# Fitting a minibinder to a LysR family regulator

The site on this target, a LysR family transcriptional regulator from Alphaproteobacteria, posed a problem of mixed chemistry. Aromatic and aliphatic side chains lay among charged residues and accessible backbone groups, so a binder had to cover greasy surface without stranding the polar atoms beside it. All structures and binding effects described here were computed, and none was measured.

Target sequence: MARRLPPFAALRAFEAAARAGSLAEAAEELLISSSAVSHQIKSLETFVSARLFLREQTGLKLTEIGEKYLEGWATHSIASRQARFR

Starting minibinder, 91 residues: SEEELYEELIRRAPPQFRPLYRRVGETYGPGLEAIEELEFLIEMAYRITEEALREARDPEERRRIEEALEQKRRALEIIRRFREEMERRRR

The binder's third helix supplied most of the starting interface, running from the target's Trp73 and His76, past Tyr69, to Ile65 and the loop at Ala50. The second helix reached the target's Pro7 and Phe8, and the second, third and fourth helices all met its Phe47. Each design added mutations to the running best, initially this starting sequence.

## The two ends of the third helix

The first design combined glutamate 51 to arginine, alanine 52 to proline and lysine 72 to glutamate, and was strongly disfavored by the calculation. No reliable complex emerged. Binder Glu51 had formed a salt bridge with target Lys68, Ala52 had rested on target Ala50, and Lys72 had hydrogen-bonded to the backbone of target Phe47. Either charge reversal could have hurt, as could a proline within a helix.

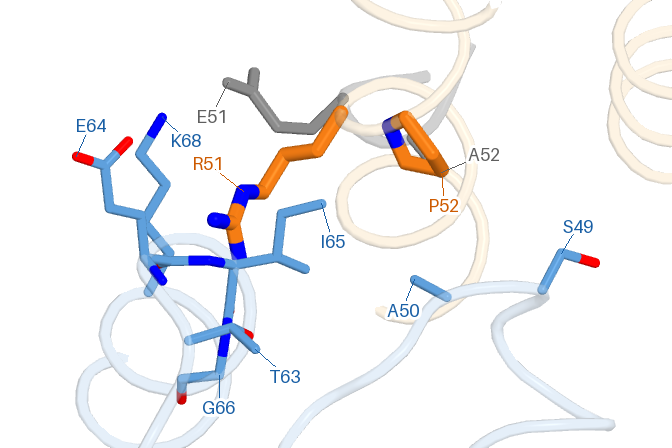
Glutamate 51 to arginine and alanine 52 to proline, overlaid on the earlier pose near target Ala50, Ile65 and Lys68, with old side chains gray, new ones orange and target residues blue. Only one of the repeated predictions is pictured each time, with dashes for its possible hydrogen bonds; a bond that most other predictions lack is treated as absent in the text.

Leucine 41 to asparagine was predicted to boost binding, and this design became the running best. The leucine had only grazed the target's Leu11, Phe47 and Trp73, whereas the asparagine lay against Trp73. A small, flat amide may have fitted beside the indole ring better than a forked hydrocarbon did.

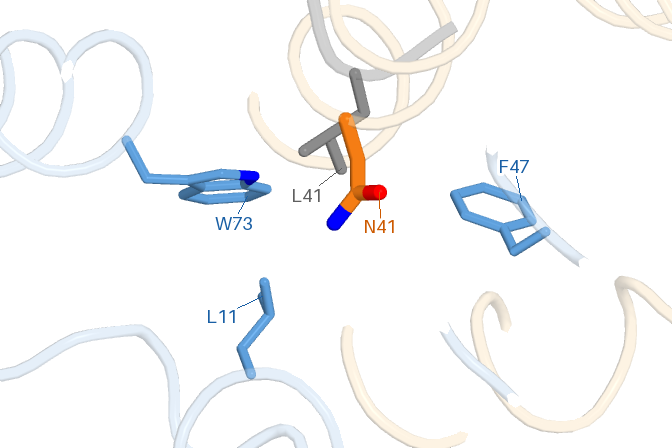
Leucine 41 to asparagine, with target Leu11, Phe47 and Trp73.

Threonine 27 to methionine, phenylalanine 40 to serine and glutamate 55 to lysine were together predicted to diminish binding. Binder Met27 reached target Phe8, and Lys55 turned a like-charge encounter with target Glu64 into a salt bridge. However, Phe40 had covered target Trp73 and His76, and serine merely brushed the histidine. Losing the ring plausibly outweighed the gains, even with binder Met44 now touching both residues.

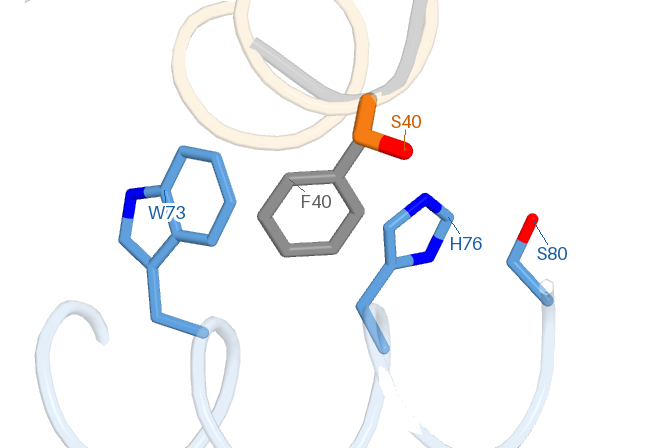
Phenylalanine 40 to serine near target Trp73 and His76, with the old binder superposed on the new pose.

## The middle of the third helix

The calculation disfavored isoleucine 48 to leucine. The isoleucine had nestled among the target's Val48, Ile65, Lys68 and Tyr69. Leucine no longer reached Lys68, which binder Glu51 now leaned on, and binder Ala52 slipped off target Ala50. Since the two side chains are isomers, the pocket apparently cared about where the branch fell.

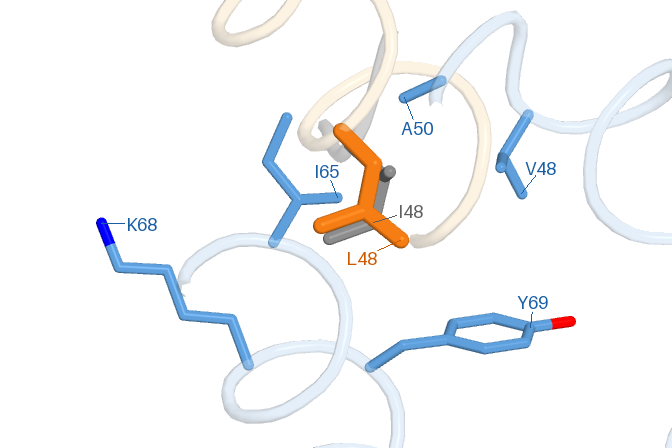
Isoleucine 48 to leucine, among target Val48, Ile65, Lys68 and Tyr69.

Methionine 44 to glutamine was favored by the calculation and joined Asn41 in the running best. Methionine had touched target Tyr69 and Gly72, while glutamine retained only Tyr69, so the contacts did not explain the gain. A polar tip on a chain of similar length may have suited a partly exposed position.

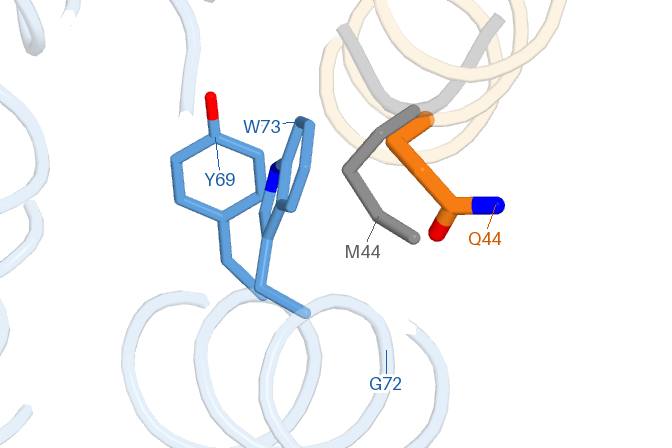
Methionine 44 to glutamine, beside target Tyr69, Gly72 and Trp73.

## Polar anchors and the flanking second helix

A design carrying glutamate 37 to lysine, arginine 47 to leucine and glutamate 55 to lysine was predicted to diminish binding sharply. Binder Glu37 had hydrogen-bonded to target His76 and paired with Arg84, but lysine found no lasting partner. Binder Arg47 had bonded to the backbone of target Lys68, whereas leucine lay against the target's Arg84 and Phe85. Lys55 again paired with target Glu64, which presumably could not repay the loss of two polar anchors.

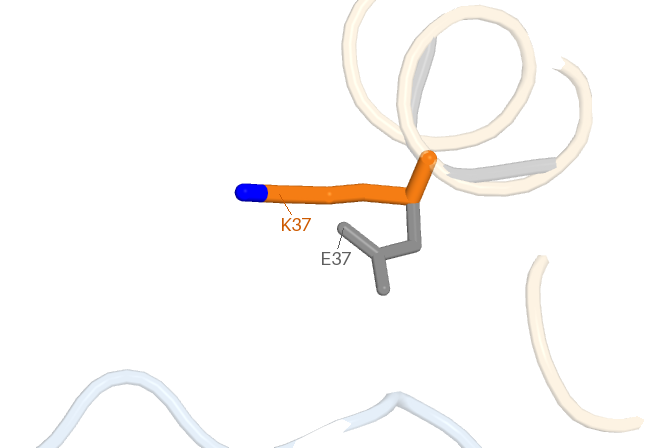
Glutamate 37 to lysine, with the old binder superposed on the new pose and no target residue near enough to draw.

Leucine 20 to valine, tyrosine 28 to phenylalanine and glutamate 55 to tryptophan were disfavored as a group. The shorter Val20 lost a faint contact with target Phe47, and the ring at position 28 shifted from target Arg4 to Ala83. Trp55, for all its bulk, only skimmed target Ile65, which the glutamate had lain against. Thinner packing was a possible cause.

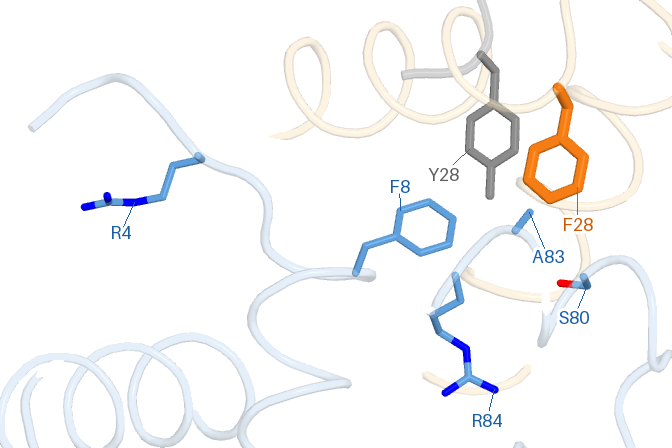
Tyrosine 28 to phenylalanine, near target Arg4, Ala83 and Arg84.

With phenylalanine 17 to asparagine, phenylalanine 40 to arginine and asparagine 41 to leucine, the design was heavily disfavored. It could not be placed on the target with confidence. Binder Phe17 had met target Phe47, Phe40 had covered target Trp73 and His76, and Asn41 had adjoined Trp73. Leu41 had been tolerated in the starting complex, so removing two aromatic rings seemed the likelier cause.

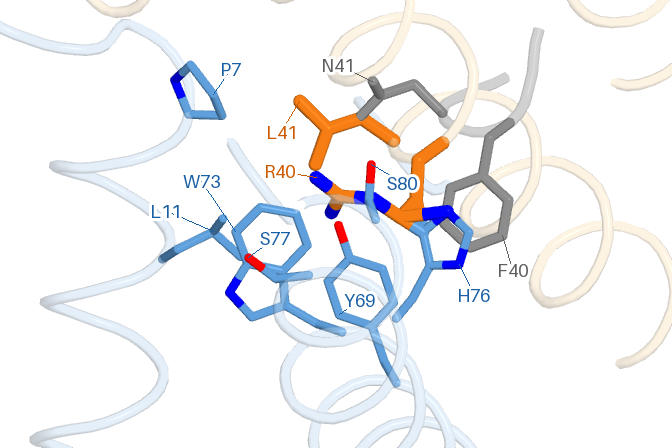
Phenylalanine 40 to arginine and asparagine 41 to leucine, near target Tyr69, Trp73 and His76.

Arginine 23 to glutamine, tyrosine 28 to leucine and glutamate 51 to methionine were jointly predicted to boost binding, and all three entered the running best. Binder Gln23 stayed against target Phe8 and added a hydrogen bond to the backbone of Ala9. Leu28 gave up the tyrosine's contact with target Arg4. Met51 still lay along target Ile65 and Lys68, though without the salt bridge. The new hydrogen bond or the greasier side chain at 51 may have helped, but neither was tested alone.

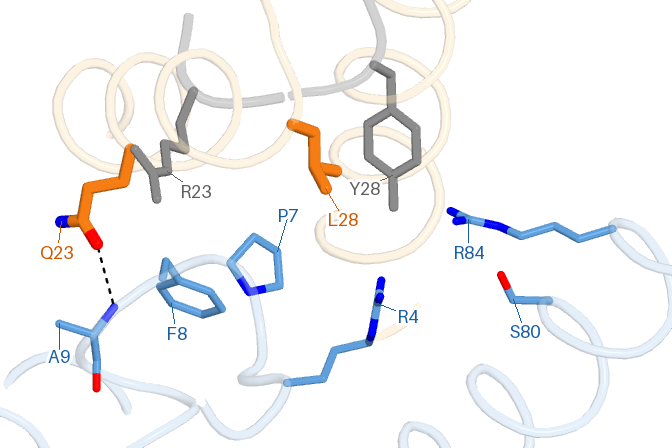
Arginine 23 to glutamine and tyrosine 28 to leucine, with target Arg4, Phe8 and Ala9.

## Around the target's Phe47 and Tyr69

Isoleucine 42 to phenylalanine left predicted binding essentially unchanged and was not kept. Both side chains rested on target Phe47, and the ring found no further partner. This position seemed to accept either hydrophobic shape.

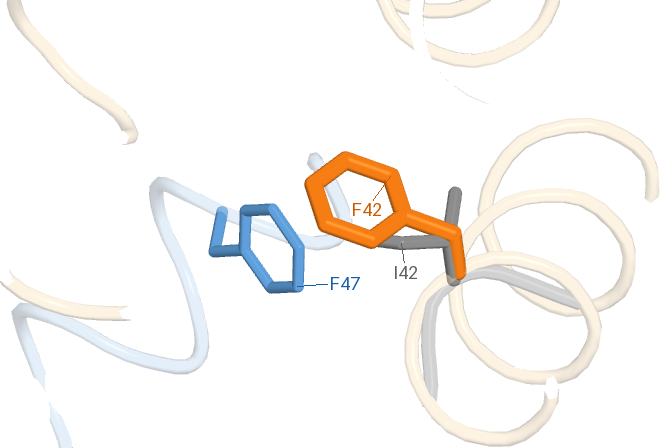
Isoleucine 42 to phenylalanine, against target Phe47.

The calculation strongly disfavored the combination of glutamate 37 to serine, glutamate 55 to tyrosine and lysine 72 to leucine. It gave no dependable binding mode. Binder Glu37 had touched target Pro7 and Trp73 while bonding to His76, Glu55 had lain on target Ile65, and Lys72 had bonded to the backbone of target Phe47. Serine is probably too short to replace the first bond, and leucine's side chain cannot make the second.

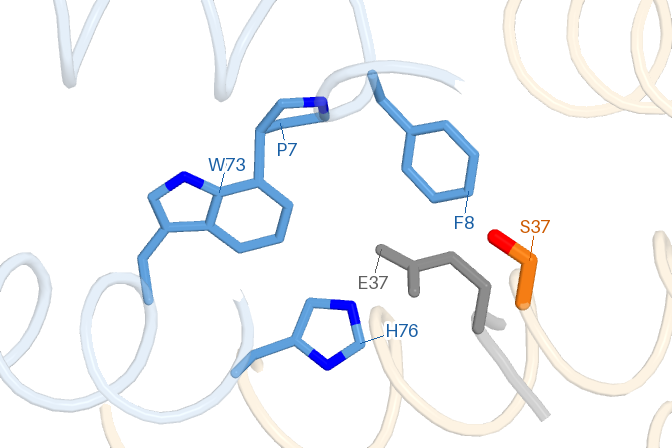
Glutamate 37 to serine, near target Pro7, Trp73 and His76.

Glutamate 36 to leucine, isoleucine 42 to phenylalanine and isoleucine 65 to leucine made no appreciable difference to predicted binding, and the running best stood. Binder position 36 remained out of contact, 42 stayed on target Phe47, and 65 stayed on target Ser49. Nearby contacts were reshuffled, with binder Leu20 gaining target Phe47 and Gln23 leaving target Phe8, among other changes that apparently balanced out.

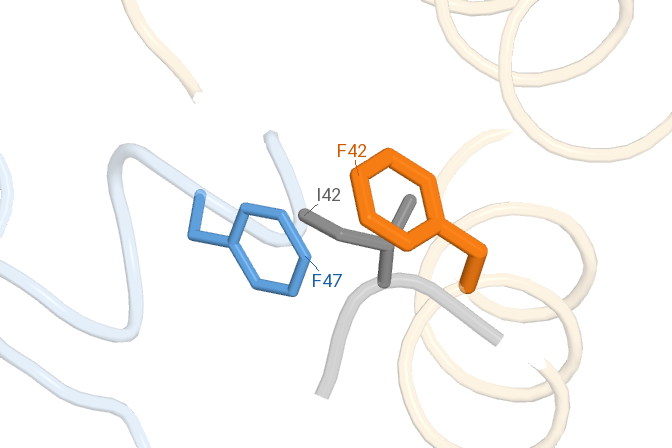
Isoleucine 42 to phenylalanine in the combined design, beside target Phe47.

Glutamine 44 to valine was predicted to diminish binding greatly. Valine still touched target Tyr69, but farther along the helix binder Ile48 lost target Ile65 and Ala52 lost target Ala50. Unlike both methionine and glutamine, valine is short and branches next to the backbone, which also suits helices poorly. It may therefore have altered how the whole helix was seated.

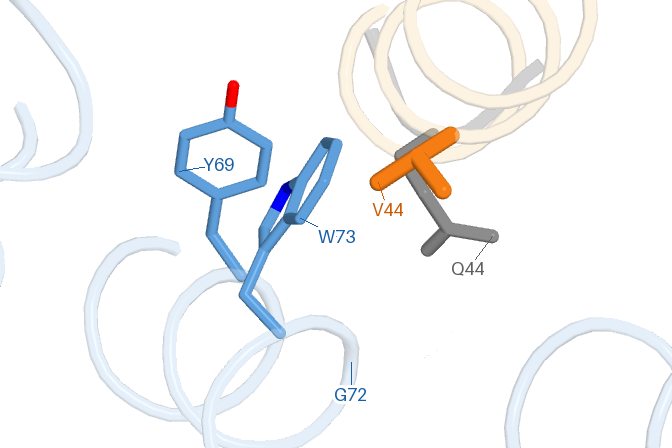
Glutamine 44 to valine, beside target Tyr69, Gly72 and Trp73.

## The fourth helix and the Trp73–His76 patch

On its own, isoleucine 65 to leucine was neutral in the calculation and was set aside. This fourth-helix residue of the binder loosened its touch on target Ser49, while binder Thr49 picked up that serine and other neighbors traded contacts. Binder Ala52 again left target Ala50, this time without penalty, so that separation was unlikely to explain the earlier losses by itself.

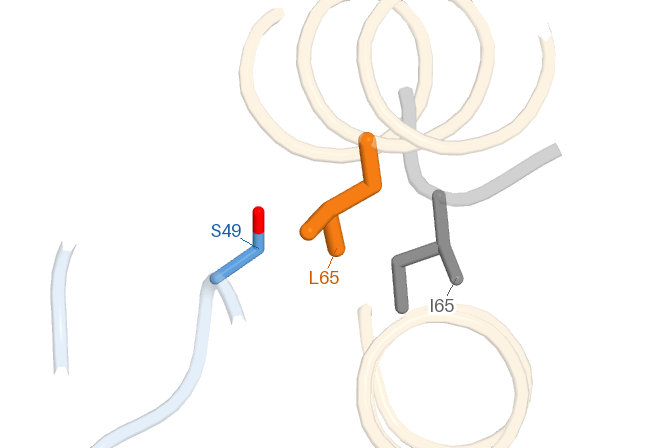
Binder isoleucine 65 to leucine, next to target Ser49.

Glutamate 37 to tyrosine, phenylalanine 40 to asparagine and lysine 72 to tryptophan were together predicted to diminish binding severely. The position of the binder became uncertain. The mutations removed the carboxylate bonded to target His76, the ring over target Trp73 and His76, and the amine bonded to the backbone of target Phe47. The new aromatic rings apparently did not compensate, though the blame could not be apportioned.

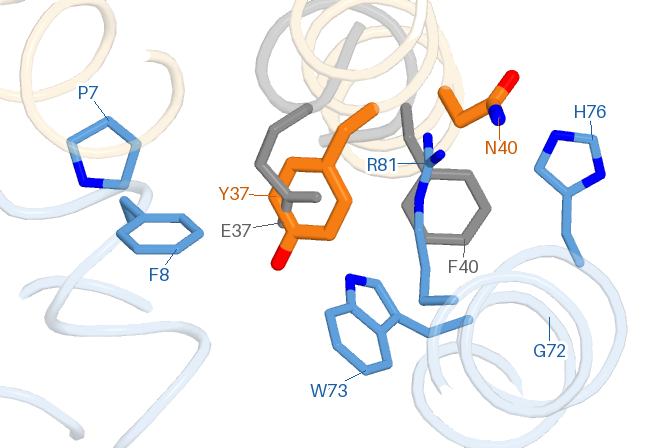
Glutamate 37 to tyrosine and phenylalanine 40 to asparagine, near target Pro7, Trp73 and His76.

Predicted binding was about the same after glutamate 66 to arginine, which was not carried forward. Neither side chain held a persistent contact with the target, which probably explained the indifference to charge. Elsewhere, binder Gln16 and Phe17 met target Leu5, Gln23 bonded to the backbone of target Phe8, and Ile42 left target Phe47.

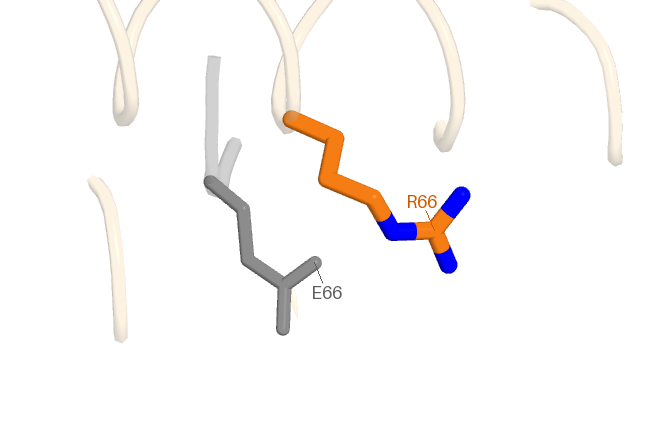
Glutamate 66 to arginine, with no target residue close enough to be shown.

## The interface as a whole

The best design overall carried five mutations: arginine 23 to glutamine, tyrosine 28 to leucine, leucine 41 to asparagine, methionine 44 to glutamine and glutamate 51 to methionine. It was strongly favored over the starting design, and its interface was predicted with confidence.

Final sequence: SEEELYEELIRRAPPQFRPLYRQVGETLGPGLEAIEELEFNIEQAYRITEMALREARDPEERRRIEEALEQKRRALEIIRRFREEMERRRR

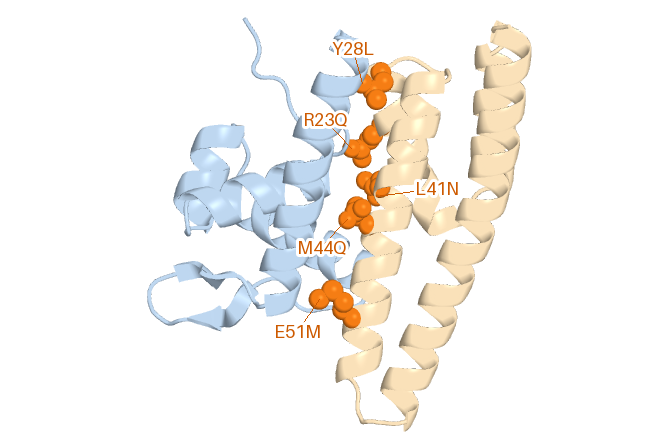
The whole final complex, with the target pale blue, the binder pale orange and the side chains that differ from the start as orange spheres.

The predictions favored a closely fitted hydrophobic center with well-placed polar side chains. Single mutations gave the clearest guidance: isoleucine at binder position 48 among target Val48, Ile65, Lys68 and Tyr69, a small amide at 41 against target Trp73, and a long, polar glutamine at 44 against target Tyr69. Position 42 accepted either isoleucine or phenylalanine against target Phe47.

Evidence from combined mutations was less direct. It favored keeping the binder's aromatic Phe17 and Phe40, along with Glu37, Arg47 and Lys72 as hydrogen-bonding partners for target His76 and the backbones of target Lys68 and Phe47, respectively. It also supported a neutral amide at 23 near target Ala9 and a flexible hydrophobic chain at 51 along target Ile65 and Lys68.

The calculations argued against leucine at binder positions 41 or 48, valine at 44, and combinations that stripped away the aromatic rings or polar anchors. A salt bridge to target Glu64 did not make up for such losses, and the predictions favored preserving those rings and hydrogen bonds ahead of adding charge pairs at the rim.